Mutations in a nanobody modelled against a WSC domain-containing protein

The starting design is a 122-residue nanobody that sits with all three CDR loops against a WSC domain-containing protein from Elysia marginata, possibly one domain of a longer chain. All structures and binding effects described here are computed and would need experiments to confirm them.

Target: MALWMGCYHSTGDADVFPNTGMVNLRSQIDWNLWKRVGHGEDIIKKCGEEALKKGVHNFGVEFYGECYFGNSPDYSQREVQTSDGCDQHCKWDVGGPDTMVIYNLVWDDRRKTQ

Starting nanobody: QVQLVESGGGSVQPGESLRLSCQASGRDFNLMIFAWYRQAPGKQRELVARILPPGVTTYGDSAWGRFTISRDNTRNTVYLQMTSLNVEDTAVYYCNGEEKVFFFGLRSDEYWGRGTQVTVSS

Co-folded model of the target and the binder:
């Protein structure tokens, strides 16, 4: 389970997730899926699976499919705002060219009582 | 199902302060995005303030640093502290909640309160 933590301006690969390797999944984007469901679902899933393999709790998605990883993202970066009410920077719940959406992997306590 | 109930609205004079509350019922309050929106007669609904799960806040242009959104996870309550009110702040204020979670796919559920009237008049 991954909690959506917001969309942020990123001015460099290390600003939010310093000293982590980037995994570039942009060639794997299924744009028809994105248009159908309205989100970058396949990329979010793949980045989340990679975060689990790396043993970290956070991942960020920049430029539609560049995944960054860590346990202490820098939330002090400026959250993306738009004056026109249409947020093209984070439209697919992933970041665009200079923006990043951050996710937090959590244990889903709602399922523990099953 | 999440239910949102606003309170604290009323009539005040220009320059006065008012605190709105939004009581959320249901589970997973700490996973939710909360916001206050407002709608004046004849205008589109506009964002006033938003608070994300990690506590990051964003303010609409109309708030001009006069308003503060906060949350109390022990009371499952979201607040909007409004100061230096003027007649242009007269509107119905709505509490909004959103659960945005990836769990076997991305899921976003949105909830609205009924609104509370704020009137600023001399």
């Amino acid at each position: 389970m991954a909690l959506w933590m917001g969309c942020y301006h990123s001015t460099g690969d290390a600003d939010v997730f310093p000293n982590t390797g980037m995994v570039n999944l942009r060639s794997q984007i299924d744009w028809n899926l994105w248009k159908r469901v309205g989100h970058g679902e396949d990329i979010i899933k793949k980045c989340g699976e990679e975060a689990l393999k790396k043993g970290v709790h956070n991942f960020g998605v920049e430029f539609y499919g560049e995944c960054y990883f860590g346990n202490s993202p820098d939330y002090s970066q400026r959250e993306v705002q738009t004056s026109d009410g249409c947020d093209q920077h984070c439209k697919w719940d992933v970041g665009g060219p200079d923006t990043m959406v951050i996710y937090n992997l959590v244990w889903d306590d709602r399922r523990k009582t099953q | 199902q999440v239910q949102l109930v606003e309170s604290g609205g009323g009539s005040v004079q220009p320059g006065e302060s008012l605190r709105l509350s939004c009581q959320a019922s249901g589970r997973d309050f700490n996973l939710m995005i909360f916001a206050w929106y407002r709608q004046a007669p004849g205008k589109q609904r506009e964002l006033v303030a938003r608070i994300l799960p990690p506590g990051v806040t964003t303010y609409g242009d109309s708030a001009w640093g006069r308003f503060t959104i906060s949350r109390d996870n022990t009371r499952n309550t979201v607040y909007l502290q409004m100061t230096s009110l003027n007649v242009e702040d007269t509107a119905v204020y709505y509490c909004n909640g959103e659960e945005k979670v990836f769990f076997f796919g991305l899921r976003s559920d949105e909830y609205w309160g009924r609104g509370t009237q704020v009137t600023v008049s001399s």

Numbering is sequential along each chain and follows no antibody scheme. In CDR3, Lys100 and Phe102 form backbone hydrogen bonds with target Trp4 and Ala2 in the N-terminal strand, and Phe102 also leans against a target helix. CDR2 reaches target Tyr8, Tyr75 and Glu79, while CDR1 lies near target Leu3, Trp4 and Arg110. Each variant is built on the current lead, the best design so far, and compared with it. All mutations are in the nanobody.

1. Pro53Phe/Tyr59Gln changes a proline resting on target Leu3 and a tyrosine with no persistent target contact. The variant is a poorer predicted binder and cannot be placed reliably. A phenyl ring may be too bulky at position 53, although Gln59 could also be responsible.

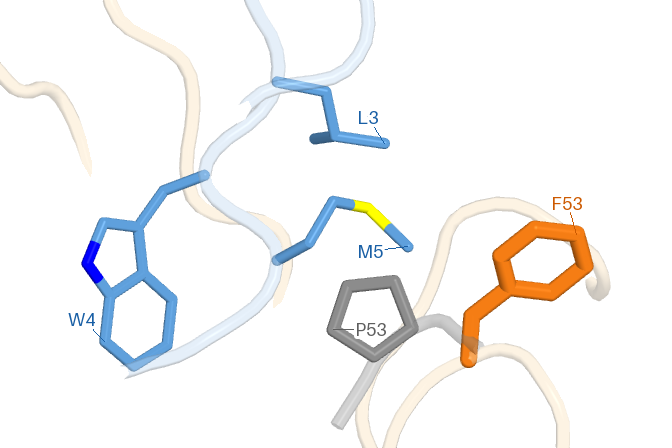
Pro53Phe beside target Leu3, Trp4 and Met5, with the old side chain gray, the new one orange and target residues blue. Dashes in these pictures mark polar contacts in a single prediction; the text goes by what most predictions agree on, which may be fewer bonds.

2. Arg50Asn/Leu106Gly replaces the salt-bridge partner of target Glu79 and a leucine lying against target His39 and Asp93. The modelled interaction gets weaker, with no dependable pose. Losing either the charge pair or the leucine's nonpolar surface could account for this.

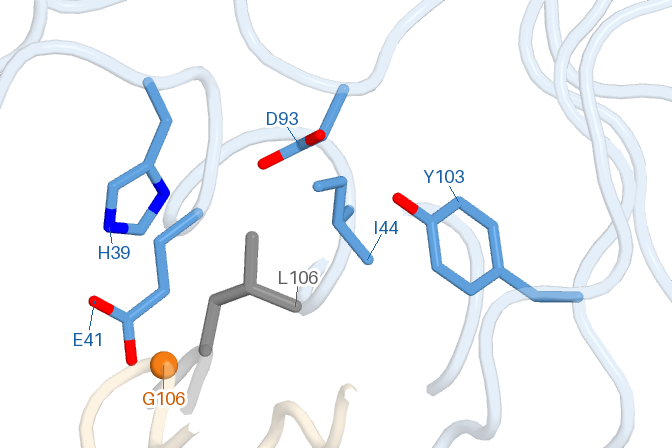
Leu106Gly with target His39, Glu41, Ile44, Asp93 and Tyr103.

3. Leu31Phe/Pro54Ala alters a leucine touching target Leu3 and a proline touching target Met5 and Tyr75. This variant is a better predicted binder and becomes the current lead. Phe31 keeps Leu3 and reaches target Arg110, while Ala54 retains only Tyr75, and the nanobody's Phe103 loses target Arg111. The broader ring may cover the surface better, but the two mutations cannot be credited separately.

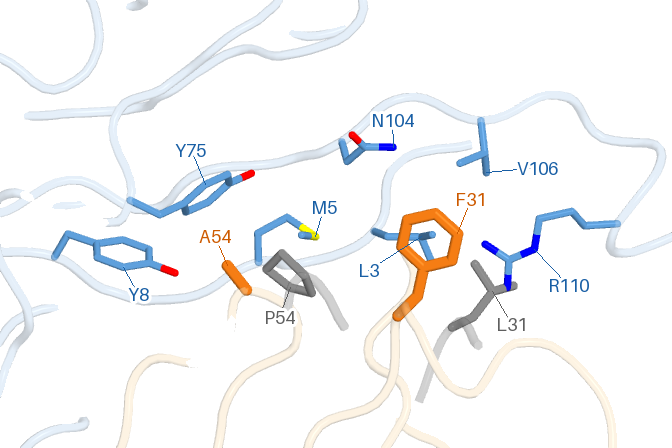
Leu31Phe/Pro54Ala with target residues including Leu3, Met5, Tyr75 and Arg110.

4. Phe103Val/Leu106Ile changes CDR3 residues that contact target Met1 and Asp108, and target His39 and Asp93, respectively. The pair is predicted to be harmful. Val103 keeps only Met1, Ile106 keeps only Asp93, and Val56 in CDR2 leaves target Tyr8. The shorter reach of valine may contribute to the loss.

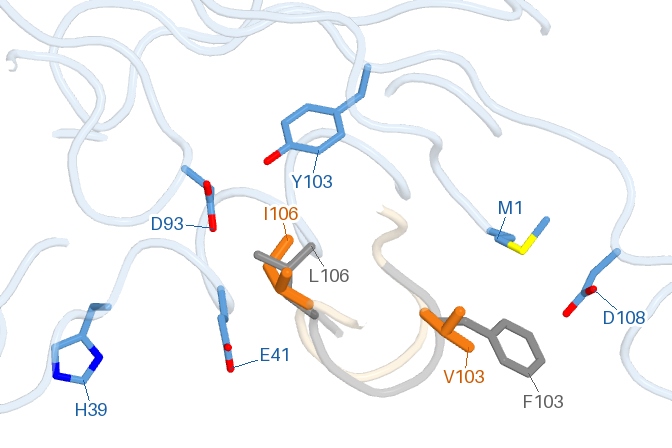
Phe103Val/Leu106Ile with target residues including Met1, His39, Asp93 and Asp108.

5. Phe104Arg/Leu106Gly replaces a ring that grazes target Glu41 and the leucine against target His39 and Asp93. The result is a much poorer predicted binder whose position is uncertain. Both variants with Gly106 lose out, suggesting that this site needs a side chain, though Arg104 may add its own penalty.

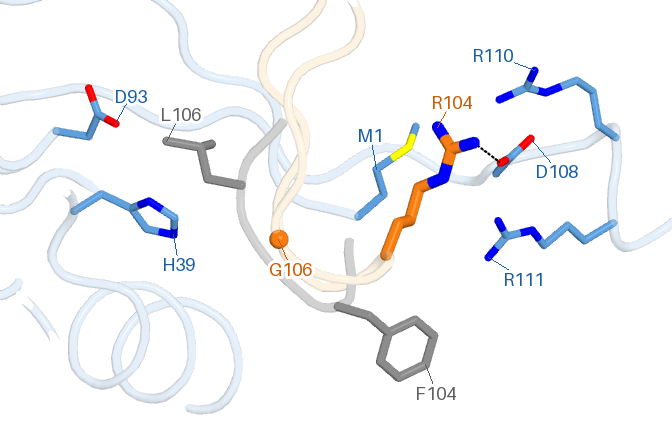
Phe104Arg/Leu106Gly with target residues including His39, Asp93, Arg110 and Arg111.

6. Ile33Tyr/Lys100Arg changes two residues that lie against target Trp4; the lysine also bonds to its backbone and forms a salt bridge with target Asp93. The modelled interaction gets weaker. The new residues preserve these contacts, but the pose shifts: Phe31 gains target Met1 and Val56 gains target Tyr75, while Val101 loses target Leu3 and Leu106 loses Asp93. Larger side chains around Trp4 may push the loops out of place.

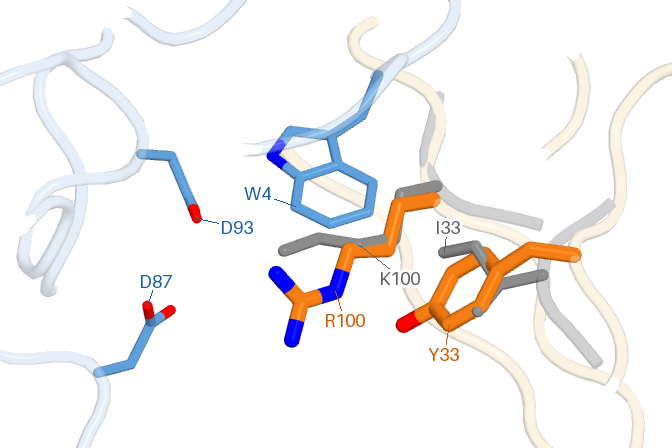
Ile33Tyr/Lys100Arg with target Trp4, Asp87 and Asp93.

7. Asp28Asn/Leu52Val neutralizes an aspartate paired with target Arg110 and shortens a leucine touching target Tyr8. Together they are predicted to be harmful. Asn28 has no lasting contact, and Val52 meets target Glu79 instead of Tyr8. The missing salt bridge is a plausible cause, as is the reduced cover of the tyrosine.

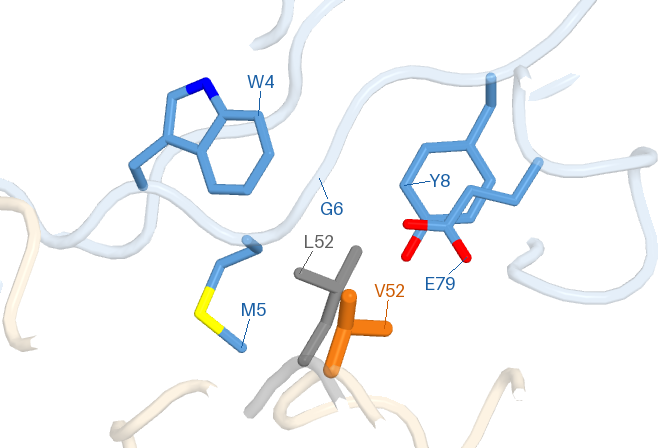
Leu52Val with target Trp4, Met5, Gly6, Tyr8 and Glu79.

8. Arg50Leu/Lys100Trp replaces an arginine that only brushes target Trp4 in the current lead, and the lysine that engages target Trp4 and Asp93. The modelled interaction gets much weaker, and no reliable pose emerges. Tryptophan cannot form the salt bridge and may crowd the strand, although the loss of Arg50 could matter too.

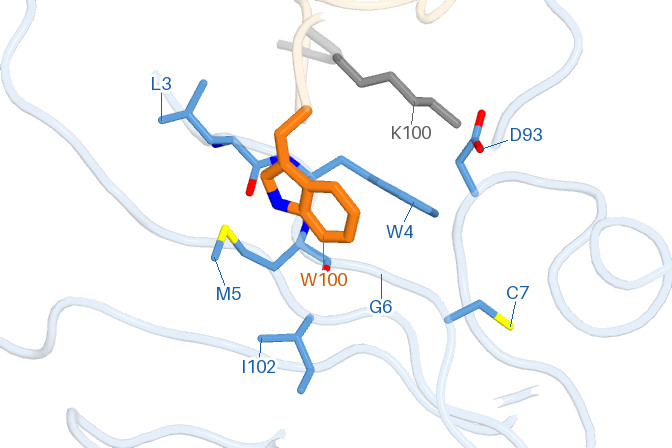
Lys100Trp, with the variant laid onto the earlier design's pose, near target residues including Leu3, Trp4 and Asp93.

9. Glu99Tyr/Phe103His changes a glutamate paired with target Arg111 and the ring against target Met1 and Asp108. The combination is predicted to be harmless but no real gain, so the current lead stays. Tyr99 meets target Leu3, and His103 keeps Met1 while hydrogen-bonding to target Arg110. The nanobody's Asp28 loses its salt bridge to Arg110, so the new contacts may simply offset lost charge pairs.

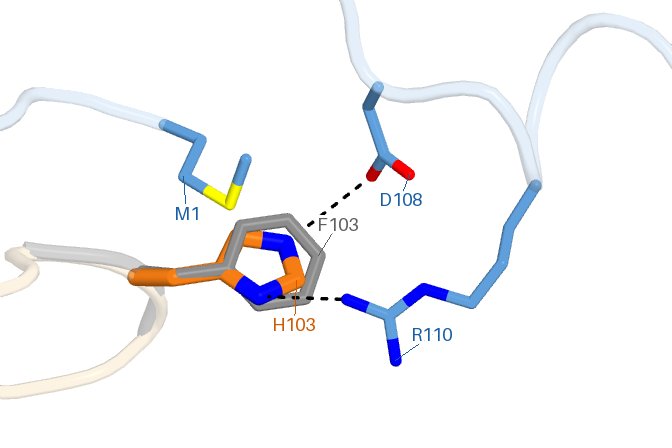
Phe103His with target Met1, Asp108 and Arg110.

10. Lys100Gly/Gly105Tyr removes the side chain that engages target Trp4 and Asp93 and adds a ring where glycine skims target Glu41. This is a far poorer predicted binder, with no trustworthy placement. Glycine at position 100 gives up the charge and may loosen the backbone that pairs with the strand; the share due to Tyr105 is unknown.

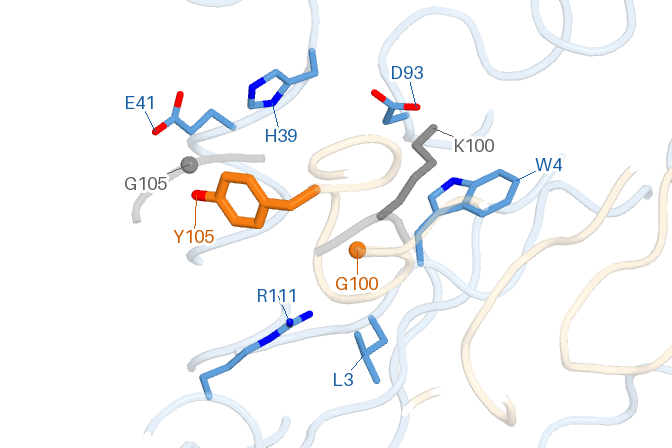
Lys100Gly/Gly105Tyr, with the variant laid onto the earlier design's pose, near target residues including Trp4, Glu41 and Asp93.

11. Val101Asp/Leu106Gln replaces a valine touching target Met1, Leu3 and Arg111, and the leucine beside target His39 and Asp93. The mutations are predicted to be very harmful, and the pose becomes uncertain. Both put polar groups where hydrocarbon met the target, and a carboxylate is probably costly to bury against Met1 and Leu3.

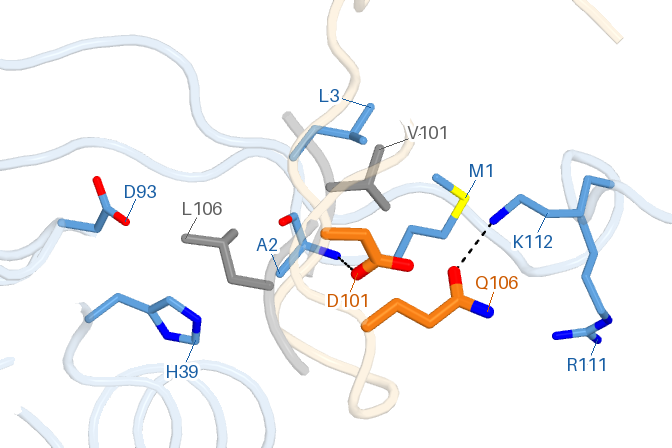
Val101Asp/Leu106Gln with target residues including Met1, Leu3, His39 and Asp93.

12. Pro53Val/Leu106Ile changes a proline now resting on target Met5 and the leucine against target His39 and Asp93. The modelled interaction gets much stronger, making this variant the current lead. Val53 spans target Leu3 and Met5, and Ile106 adds target Ile44 to the leucine's contacts. Compact branched side chains appear to fit both sites. Ile106 also occurs in the weaker variant 4, however, so the outcome depends on the accompanying mutation.

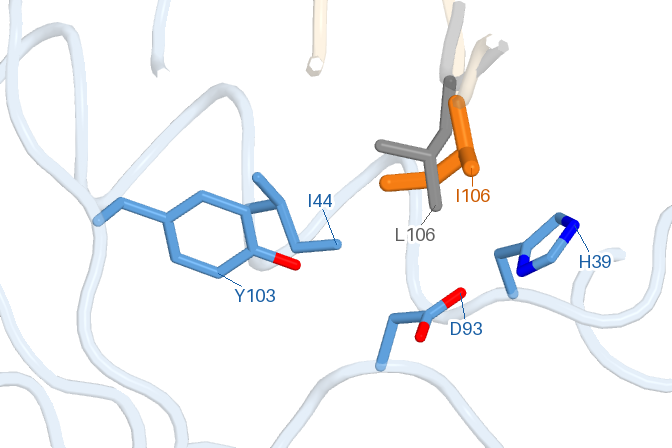
Leu106Ile with target His39, Ile44, Asp93 and Tyr103.

13. Glu99Leu/Gly105Arg alters a glutamate that has no persistent contact in the current lead and the glycine that skims target Glu41. The variant is a better predicted binder and takes over as the current lead. Leu99 only brushes target Leu3 and Arg111, and Arg105 remains in marginal contact with Glu41. These contacts do not explain the gain.

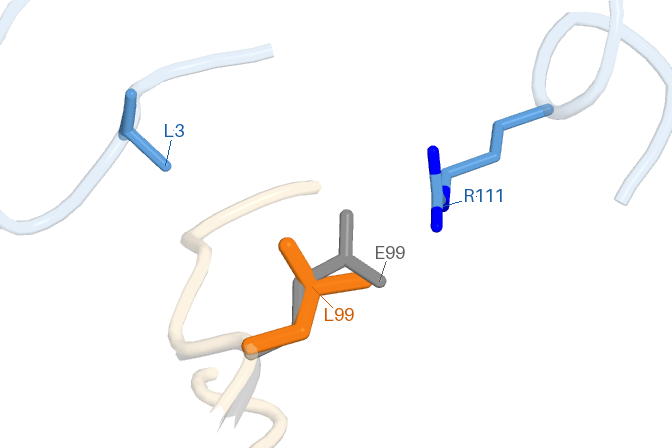
Glu99Leu with target Leu3 and Arg111.

14. Val56Trp/Ile106Gln replaces a valine against target Tyr8 and Tyr75, and an isoleucine that contacts target His39, Ile44 and Asp93 and bonds through its backbone to target Glu41. The modelled interaction gets far weaker. Trp56 merely grazes target Arg78, while Gln106 holds only His39, now with a hydrogen bond. The pose shifts, Arg50 loses its salt bridge to target Glu79, and Leu52 leaves both Tyr8 and Glu79. Tryptophan may be too large for this site, and glutamine seems a poor substitute for nonpolar contact.

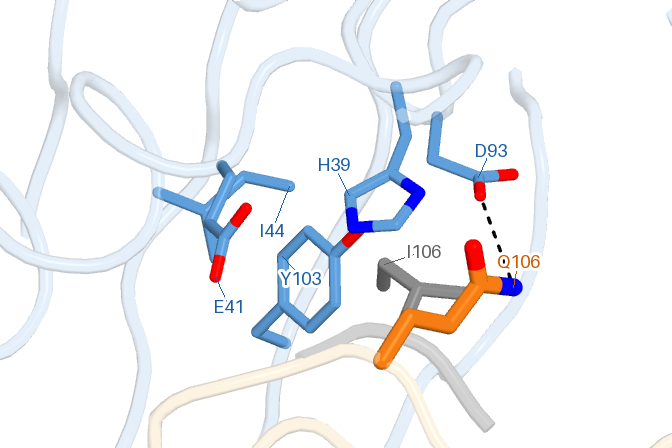
Ile106Gln with target His39, Glu41, Ile44, Asp93 and Tyr103.

15. Ala54Gly/Thr58Leu changes the alanine touching target Tyr75 and a threonine that hydrogen-bonds to target Glu79 and contacts target Gln81. The pair is predicted to be strongly harmful. Gly54 makes no stable contact, and Leu58 lies against target Tyr8 and Glu79 without the hydrogen bond. Leu52 moves from Tyr8 to Tyr75, and Asp28 loses its salt bridge with target Arg111. The methyl and hydroxyl groups removed here may both help seat CDR2.

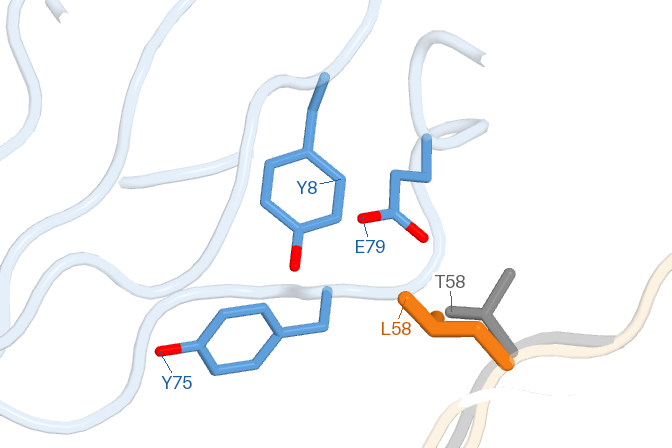
Thr58Leu, with the old binder laid onto the new pose, near target Tyr8, Tyr75 and Glu79.

16. Ala54Ile/Ile106Ser enlarges the residue on target Tyr75 and shrinks the one against target His39, Ile44 and Asp93. A much poorer predicted binder results. Ile54 reaches target Met5 as well as Tyr75, but Leu52 and Val56 both lose target Tyr8. Ser106 only hydrogen-bonds to target Glu41, and Phe102 picks up His39 and Asp93. Serine probably leaves a gap, while the extra bulk at position 54 may displace CDR2.

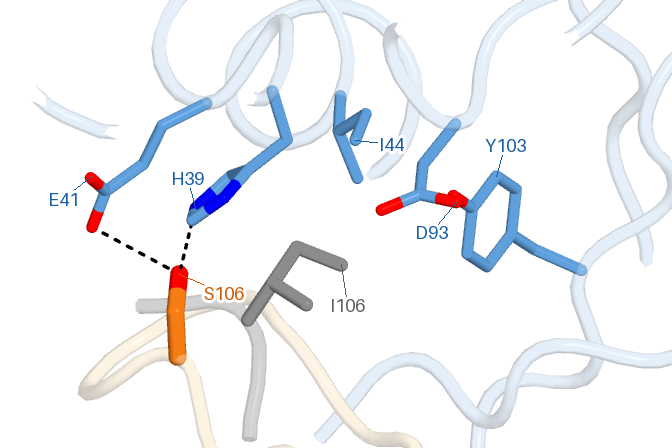
Ile106Ser with target His39, Glu41, Ile44, Asp93 and Tyr103.

17. Arg27Val/Phe102Val replaces an arginine touching the like-charged target Arg110 and the ring that lies across target Glu41, Ile44 and Lys45. The modelled interaction gets much weaker. Val27 has no persistent contact, and Val102 keeps the backbone bond to target Ala2 but touches only Ile44 on the helix. Ile106 loses Ile44 and Asp28 loses target Arg111, despite a new backbone bond from Phe104 to Lys45. Reduced cover of the helix probably outweighs any relief of charge repulsion.

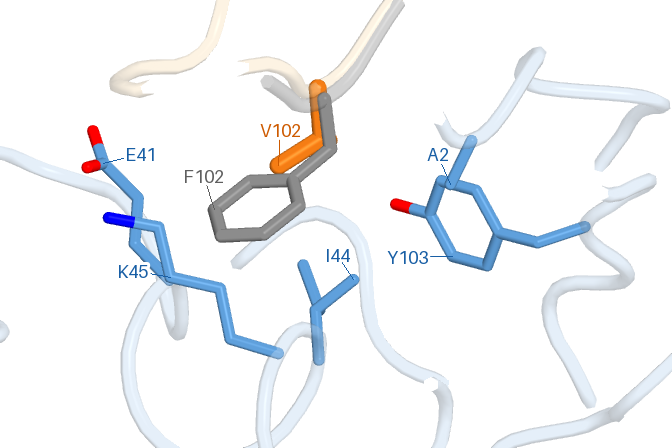
Phe102Val with target Ala2, Glu41, Ile44, Lys45 and Tyr103.

18. Lys100Asn/Ile106Ala shortens the lysine engaging target Trp4 and Asp93 and the isoleucine against target His39, Ile44 and Asp93. This is predicted to be very harmful, and the nanobody has no dependable pose. Both side chains that meet Asp93 are cut back, which likely removes the salt bridge and much of the surrounding contact.

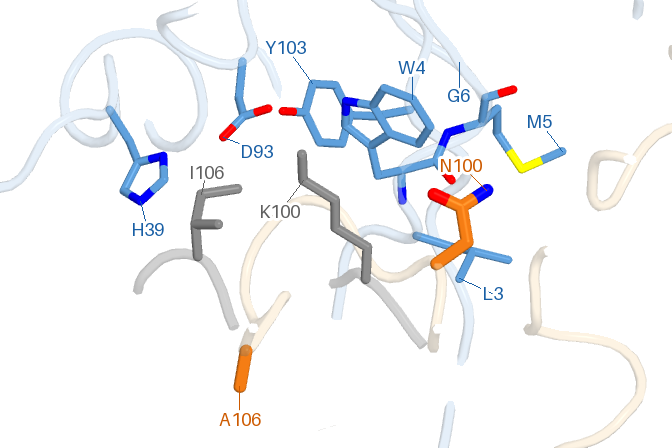
Lys100Asn/Ile106Ala, with the variant laid onto the earlier design's pose, near target residues including Trp4, His39 and Asp93.

The best design overall is variant 13, which carries Leu31Phe/Pro53Val/Pro54Ala/Glu99Leu/Gly105Arg/Leu106Ile. It is a far better predicted binder than the starting design, and its interface is modelled with confidence.

Final nanobody: QVQLVESGGGSVQPGESLRLSCQASGRDFNFMIFAWYRQAPGKQRELVARILVAGVTTYGDSAWGRFTISRDNTRNTVYLQMTSLNVEDTAVYYCNGELKVFFFRIRSDEYWGRGTQVTVSS

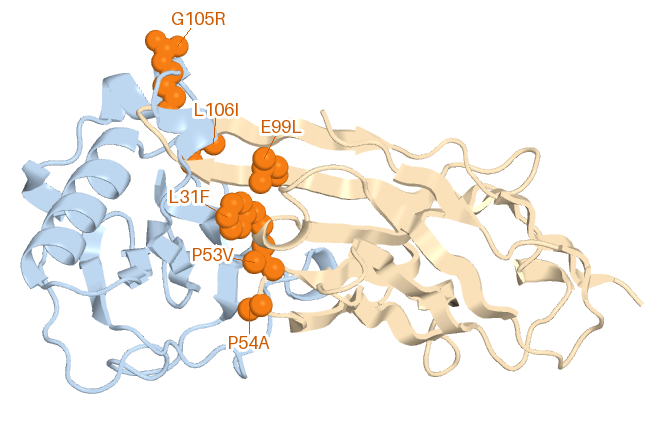
The whole final complex, with the target pale blue, the nanobody pale orange and side chains that differ from the start as orange spheres.

Because every variant changes two residues, preferences at single positions remain inferences. The predictions favor a CDR3 that bonds to the backbone of the target's N-terminal strand, with Lys100 against target Trp4 and Asp93, nonpolar Val101 on target Met1 and Leu3, and aromatic Phe102 across the helix. Position 106 appears to need leucine or isoleucine beside target His39, and position 103 a ring near target Met1.

In CDR2, the predictions favor modest nonpolar side chains (Leu52, Val53, Ala54 and Val56) over target Leu3, Met5, Tyr8 and Tyr75, with Arg50 and Thr58 as polar partners for target Glu79. In CDR1, they favor Phe31 on target Leu3, Ile33 on target Trp4, and acidic Asp28 facing target Arg110 and Arg111. They disfavor replacing Lys100, shrinking Phe102, making position 106 small or polar, putting a charge at position 101, and adding large rings at positions 53 or 56.